Scientist: The target is a DUF6193 family natural product biosynthesis protein from Streptomyces.

Target sequence: MTDSDDPAACETPLVRRPVLPDLAAARLLGPAEFVEASWQALLLGWRAARDHYQVRRPDRPYPPVVPLLQAAYAHPRLRRLHPFTSHHSLNLSSCTEHPYLVQVPSVDPMADGRFRVRSARSADVIGWADTAGEAVALVAAHIPPGLGPAVAGADITQAVASGSRRPPSP

Starting minibinder: DEVDELAEFFEEHPEKLNTPELKEVFDGKIIDYDEKRRLSREAVKKLFPSIDVDNEDNWDELFQRIQFAFFMYAEELEE

Computed backbone of the complex, before any changes:
Amino acid sequence: MTDSDDPAACETPLVRRPVLPDLAAARLLGPAEFVEASWQALLLGWRAARDHYQVRRPDRPYPPVVPLLQAAYAHPRLRRLHPFTSHHSLNLSSCTEHPYLVQVPSVDPMADGRFRVRSARSADVIGWADTAGEAVALVAAHIPPGLGPAVAGADITQAVASGSRRPPSP
Amino acid sequence: DEVDELAEFFEEHPEKLNTPELKEVFDGKIIDYDEKRRLSREAVKKLFPSIDVDNEDNWDELFQRIQFAFFMYAEELEE
């Protein structure tokens, strides 16, 4: 019998793979349905990742990606954009498929609990926030005029707002 | 369907993502999503040659799920 130094109890938490939305099915229904499913997939997926990590490291802080997603999803304009994460950073795309088109600031939830907000155009830091709500407010303050809901790639010209750094590539 | 099978494999065996190649992708130095996307695809192709990632239509979905699994098992969360 092997010692329990790093064993199955820790390494194979018999867990609870989250039941994620069927993103392929949601895409067939339309871009709004796909965006909604994508938010739920990120919320469920990062919640599971945080919970699993906290079992292994109960005394370590986890970057506050879940509160950030919750706050952004609560915002009526931001919830209509297609969310994706890069590392723990939240990005919001006007296009529901690659190549993504990011036209609002992104947010880096930091391990120390703060939020670094970066420009969509330059990636320069435009501010720091102590709460997810404050971070989302800063993102919202930089929503370009006329920015609409995310669209599929074939309709991307309708989603483009002034100030976009990069158009999608085919 | 193939995305689900691959994602399930990694979600059930997240320790298999604990490799130098993927740690380099996720060590916090690479900011550009397109670059992370490309490098993670190349890493999976190299590490798991039986997986045909070049034929994967939904790489972005699989990549998202790989990120969830990777960060369940990370030794440290940051760079």
């Amino acid at each position: 019998m092997t010692d329990s130094d790093d064993p199955a109890a820790c390494e194979t938490p018999l867990v609870r793979r989250p039941v994620l939305p069927d993103l392929a099915a949601a895409r067939l229904l339309g871009p709004a349905e796909f965006v909604e499913a994508s938010w739920q997939a990120l919320l469920l997926g990062w919640r599971a990742a945080r919970d699993h990590y906290q079992v292994r490291r109960p005394d370590r802080p986890y970057p506050p990606v879940v509160p950030l997603l919750q706050a952004a999803y609560a915002h009526p304009r931001l919830r209509r954009l297609h969310p994706f994460t890069s590392h723990h950073s939240l990005n919001l795309s006007s296009c529901t498929e690659h190549p993504y088109l990011v036209q609002v600031p992104s947010v880096d939830p930091m391990a120390d609990g703060r939020f670094r907000v970066r420009s969509a155009r330059s990636a320069d830091v435009i501010g720091w926030a102590d709460t997810a709500g404050e971070a989302v407010a800063l993102v919202a303050a930089h929503i370009p005029p006329g920015l609409g809901p995310a669209v599929a790639g074939a309709d991307i010209t309708q989603a483009v707002a002034s100030g976009s750094r990069r158009p999608p590539s085919p | 369907d193939e995305v689900d099978e691959l994602a399930e494999f990694f979600e059930e065996h997240p320790e298999k993502l604990n490799t130098p190649e993927l740690k380099e992708v996720f060590d916090g130095k690479i900011i550009d999503y397109d670059e992370k996307r490309r490098l993670s695809r190349e890493a999976v192709k190299k590490l798991f040659p039986s997986i045909d990632v070049d034929n994967e239509d939904n790489w972005d979905e699989l990549f998202q799920r790989i990120q969830f699994a990777f960060f369940m098992y990370a030794e440290e969360l940051e760079e």

All structures and binding outcomes here are computed, not measured.

What happens when the binder has histidine in place of Glu15, histidine in place of Gln67 and glutamine in place of Phe68?

Colleague: That is predicted to destabilize the complex greatly, leaving no reliable pose. Originally, Gln67 hydrogen-bonds to the target's backbone at Thr85 and His87, while Phe68 rests against its Leu42, Gly45 and Trp46. Polar glutamine may suit that hydrophobic patch poorly.

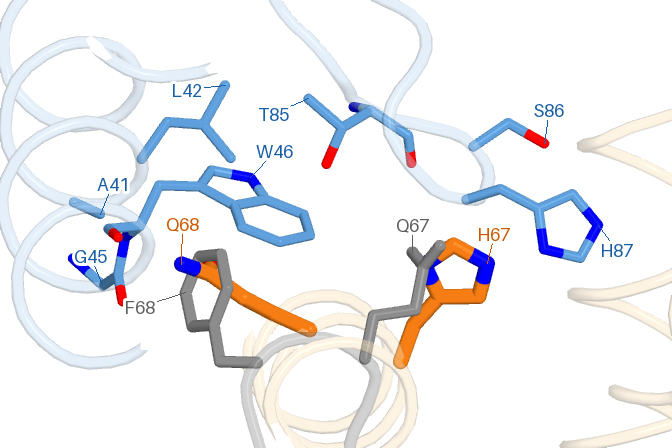
Binder Gln68 and His67 near target Leu42, Trp46 and His87, with old side chains gray, new ones orange and target residues blue. Only one of the repeated predictions is pictured each time, with dashes for its possible hydrogen bonds; only those that persist from model to model count as bonds in the text.

Scientist: What about aspartate in place of Gln67, serine in place of Phe71 and aspartate in place of Glu75?

Colleague: Affinity is expected to fall. The pose shifts, and of the target's Trp46, Thr85 and His87, Asp67 holds only His87. Ser71 also reaches His87 but loses phenylalanine's packing on target Trp46 and His88. Asp75's new salt bridge to target Arg60 apparently cannot compensate.

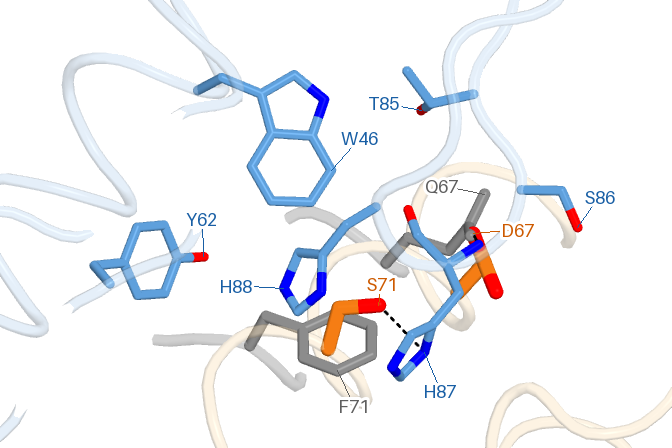
Binder Ser71 and Asp67 beside target Trp46, Thr85, His87 and His88.

Scientist: And isoleucine in place of Asp34, tyrosine for Arg37, serine for Phe68 and phenylalanine for Tyr73?

Colleague: Binding is predicted to diminish sharply, with no dependable pose. These edits replace two partners of the target's His98, strip the hydrophobic ring from binder position 68 and remove Tyr73's hydrogen-bonding hydroxyl. Any could be responsible.

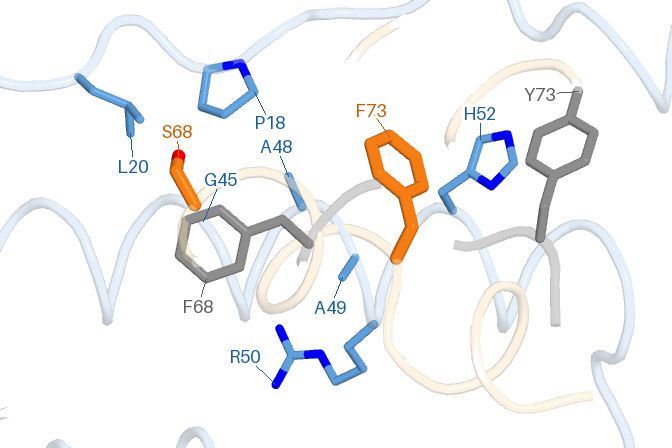
Binder Ser68 and Phe73, overlaid on the earlier pose, near target Leu20, Gly45 and His52.

Scientist: Suppose we put asparagine in place of Asp57 and glutamate in place of Gln67?

Colleague: The pair is expected to reduce affinity. Asn57 only grazes the target. Glu67 keeps target His87 but loses Trp46 and the Thr85 backbone bond, perhaps because glutamate lacks the amide hydrogens that glutamine can donate.

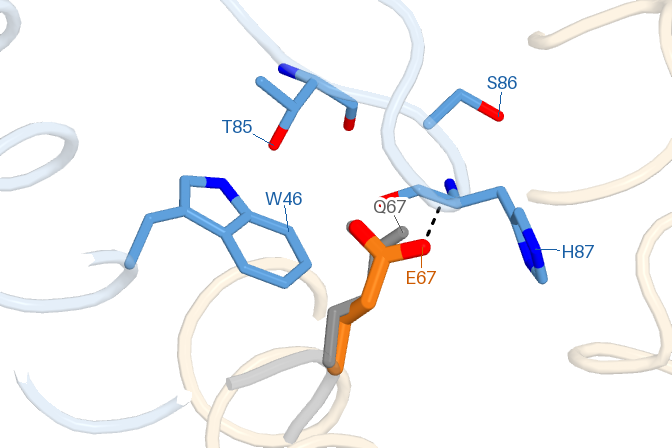
Binder Glu67 with target Trp46, Thr85, Ser86 and His87.

Scientist: How about tyrosine in place of Glu8, tryptophan for Gln64 and lysine for Tyr73?

Colleague: They are predicted to destabilize the complex severely, and no convincing pose emerges. Glu8's salt bridge to the target's Arg17 is forfeited, and tryptophan may be too bulky where Gln64 skims target Leu42. The starting design remains the current lead.

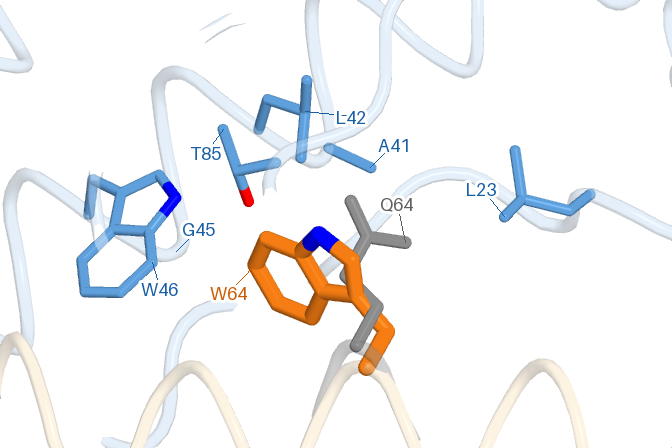
Binder Trp64, superimposed on the earlier pose, near target Leu42, Trp46 and Thr85.

Scientist: What of asparagine in place of Asp57, isoleucine for Glu61 and tyrosine for Met72?

Colleague: This variant is predicted to boost binding and becomes the current lead. Ile61, on the binder's fourth helix, adds target Phe34 to the existing Leu23 contact, a sensible hydrophobic match. Tyr72 keeps target Ala48 and His52, adds Arg17 and hydrogen-bonds to the Val15 backbone. Asn57 gains a backbone bond to target Arg27. The three share the credit.

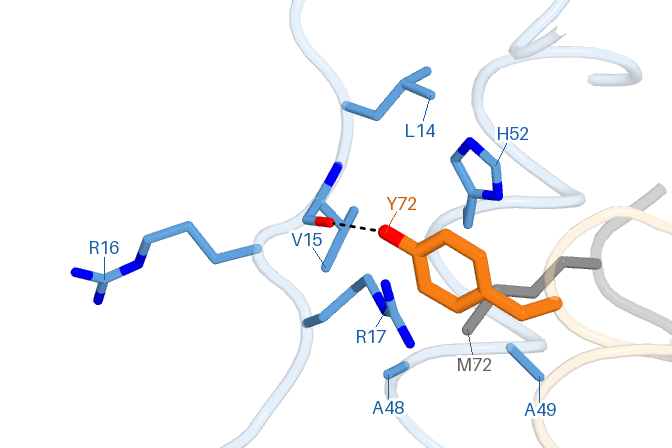
Binder Tyr72 among target Val15, Arg17, Ala48 and His52.

Scientist: From there, what about tyrosine in place of Glu12, methionine for Glu15 and leucine for Phe26?

Colleague: Predicted affinity hardly moves, so the current lead stays. Tyr12 gains the target's Arg17, Met15 has no lasting contact, and Leu26 brushes target His87 as phenylalanine did. Binder Gln67 loses some contacts, possibly offsetting the gain.

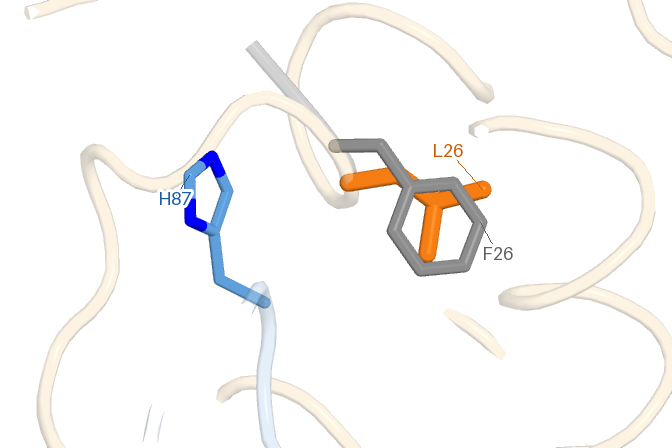
Binder Leu26 next to target His87.

Scientist: And serine in place of Tyr33, with glycine in place of Asp60?

Colleague: Expect a large reduction in affinity. Tyr33, on the binder's third helix, lies against the target's Phe84, Ser86 and Tyr100, and serine holds none of them. Gly60 nearly loses Tyr100 too. Both edits likely leave this aromatic surface uncovered, and glycine may also loosen the helix.

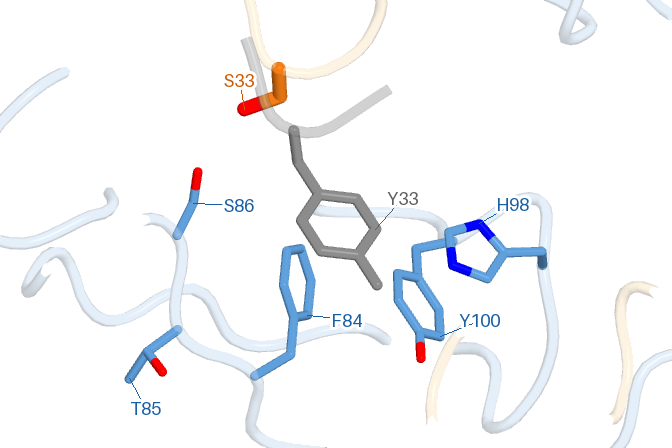
Binder Ser33 facing target Phe84, Ser86 and Tyr100.

Scientist: What if we use tyrosine in place of Asp4, serine for Asp34 and glutamine for Glu75?

Colleague: The complex is predicted to be strongly destabilized. Tyr4 gains the target's Ala24, but Ser34 loses the hydrogen bond to its His98. Gln75 trades a salt bridge and backbone bond with target Arg57 for packing on Tyr53. The lost polar links may outweigh the additions.

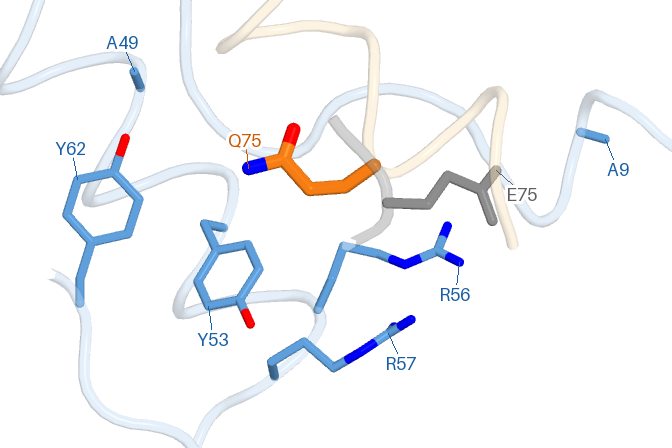
Binder Gln75 near target Tyr53, Arg56 and Arg57.

Scientist: How do glutamine in place of Gly28 and serine in place of Asn57 fare?

Colleague: Binding is predicted to stay about level, and neither edit is kept. Gln28, in a binder loop, settles against the target's His87, while Ser57 loses the backbone bond to its Arg27. These changes may cancel, or both may matter little.

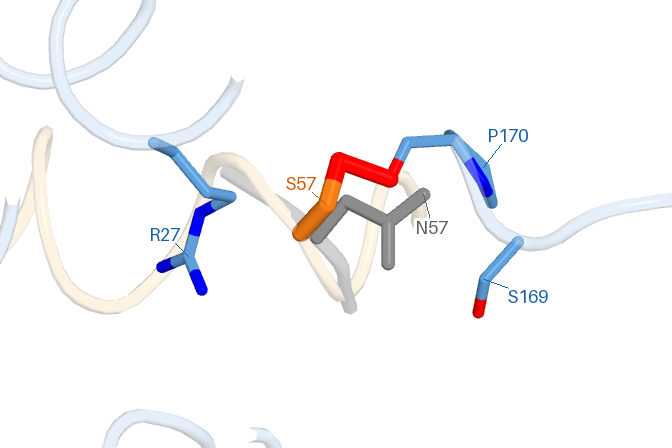
Binder Ser57 near target Arg27.

Scientist: What about glutamine in place of Glu11, tyrosine for Glu56, glutamate for Asp60 and tryptophan for Phe71?

Colleague: Together they are expected to reduce affinity drastically, with no trustworthy pose. Neutral Gln11 cannot keep the salt bridge to the target's Arg17, and tryptophan may overfill Phe71's place against target Trp46, His87 and His88.

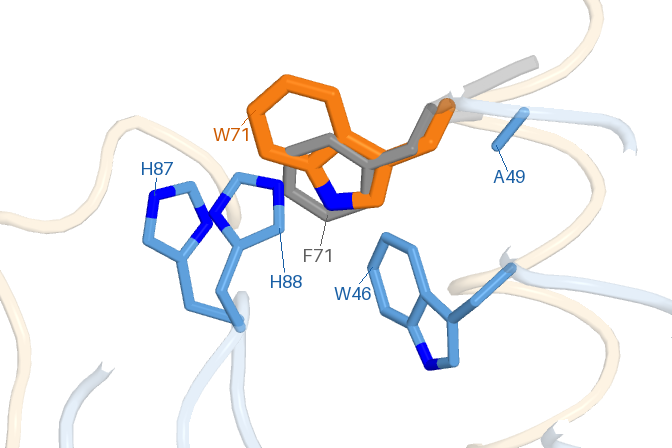
Binder Trp71 with target Trp46, His87 and His88.

Scientist: And serine in place of Asp4, tyrosine for Glu56 and methionine for Tyr72?

Colleague: Predicted stability is essentially unchanged, so the current lead stands. Met72 gives up the target's Val15 and Arg17 but packs on its Ala48, Ala49 and His52, suggesting tyrosine is not essential. Ser4 removes a like-charge pairing with target Asp22, which could compensate. Tyr56 makes no lasting contact.

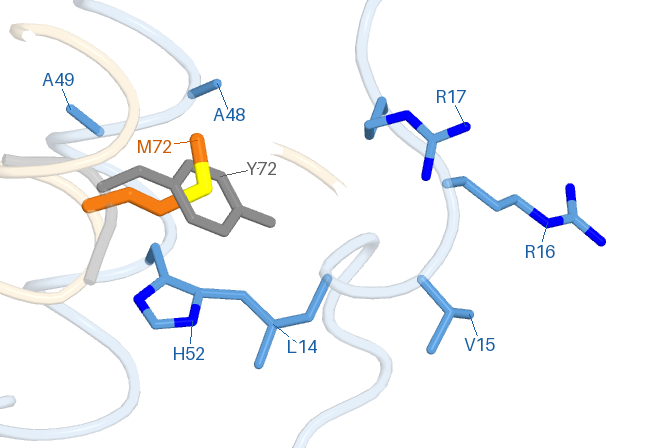
Binder Met72 beside target Ala48, Ala49 and His52.

Scientist: What follows from threonine in place of Glu11, valine for Ile61, phenylalanine for Tyr72 and alanine for Leu77?

Colleague: They are predicted to diminish binding greatly. Thr11 loses the salt bridge to target Arg17, Val61 falls short of target Phe34, and Ala77 abandons the target's Tyr53, Tyr62, Pro63 and His88. Phe72 cannot hydrogen-bond to target Val15, but methionine was tolerated without that bond, so the other losses may matter more.

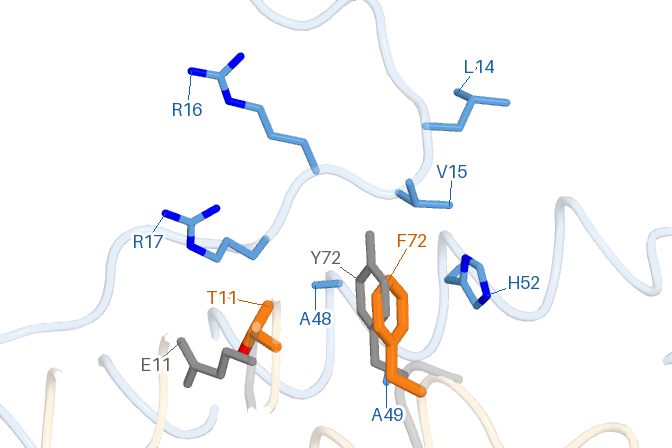
Binder Phe72 and Thr11 near target Val15, Arg17 and His52.

Scientist: How about aspartate in place of Glu11, asparagine for His13, leucine for Ala69 and proline for Glu75?

Colleague: This combination is expected to enhance affinity and becomes the current lead. The pose shifts. Asp11 preserves the salt bridge to the target's Arg17, and Leu69 newly packs against that arginine. Pro75 gives up a salt bridge but nestles among target His52, Tyr53, Arg56 and Arg57, while Asn13 stays clear. Added packing plausibly helps, though no edit is isolated.

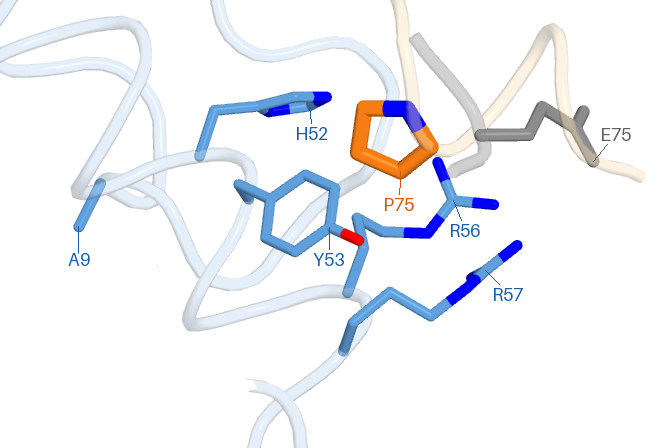
Binder Pro75 among target His52, Tyr53, Arg56 and Arg57.

Scientist: On that design, what about tyrosine in place of Ile61, tyrosine for Phe68 and glycine for Glu76?

Colleague: A steep drop in binding is predicted. Tyr68 keeps the target's Leu20 and Gly45 but loses Ala41, Leu42 and Trp46, perhaps because its hydroxyl fits poorly there. Gly76 forfeits a hydrogen bond to target His52 and a salt bridge to Arg56. Tyr61 reaching target Phe34 does not rescue the variant.

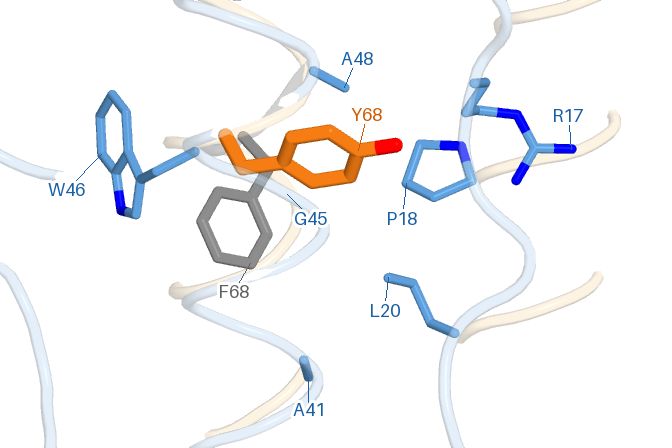
Binder Tyr68 near target Leu20, Ala41, Gly45 and Trp46.

Scientist: And leucine in place of Phe68, with isoleucine in place of Glu78?

Colleague: These are predicted to stabilize the complex, and both are kept. Leu68 touches less than phenylalanine, retaining target Gly45 and Trp46, and Ile78 loses a salt bridge to target Arg60. Those contacts don't explain the gain. Leucine may let the helix seat differently, since binder Gln64 now packs on target Phe84.

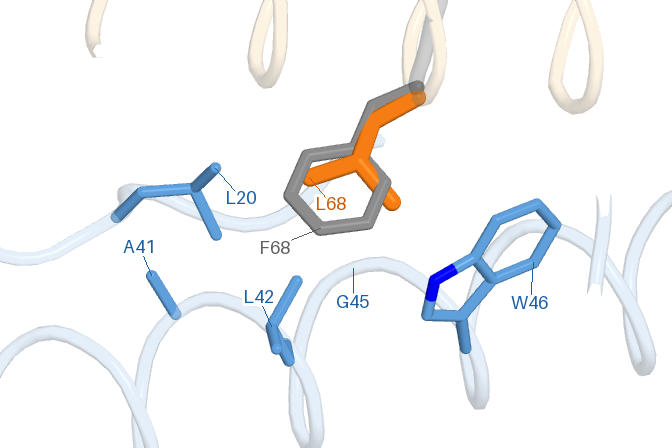
Binder Leu68 near target Leu42, Gly45 and Trp46.

Scientist: Which design comes out best overall?

Colleague: That one, with predicted binding far above the start and a confidently modelled interface. It carries Asp11, Asn13, Asn57, Ile61, Leu68, Leu69, Tyr72, Pro75 and Ile78.

Final sequence: DEVDELAEFFDENPEKLNTPELKEVFDGKIIDYDEKRRLSREAVKKLFPSIDVDNENNWDILFQRIQLLFFYYAPELIE

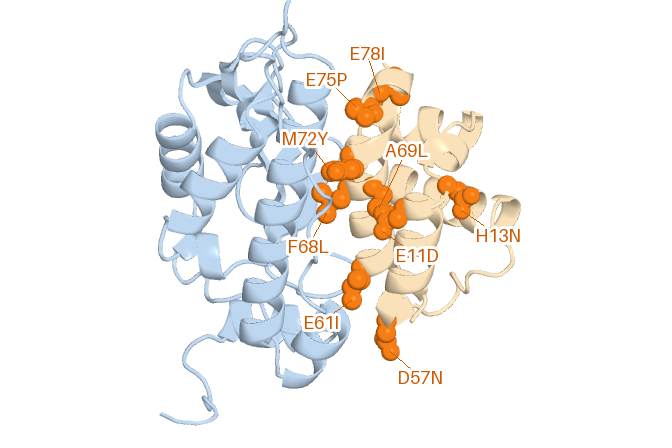
The final complex, with the target pale blue, the binder pale orange and side chains that differ from the start as orange spheres.

Scientist: So what does this target want from a binder?

Colleague: The predictions favor an interface carried mainly by the binder's fourth helix. It wants hydrophobic side chains at 61, against target Leu23 and Phe34, and at 68, against Gly45 and Trp46. Gln67 supplies an amide for the target's Thr85 and His87 backbone, and Phe71 fits against its Trp46, His87 and His88. Tyrosine or methionine at 72 covers target Ala48 and His52, with Pro75 against Tyr53 and Glu76 pairing with Arg56.

Elsewhere, they favor Tyr33 on the target's Phe84 and Tyr100, Asp34 bonded to its His98, and an acid at 11 plus Leu69 for its Arg17.

They disfavor polar residues at binder position 68, replacing Gln67, resizing Phe71, shrinking Tyr33, and glycine at 60 or 76. Because edits always came in groups, each preference remains an inference.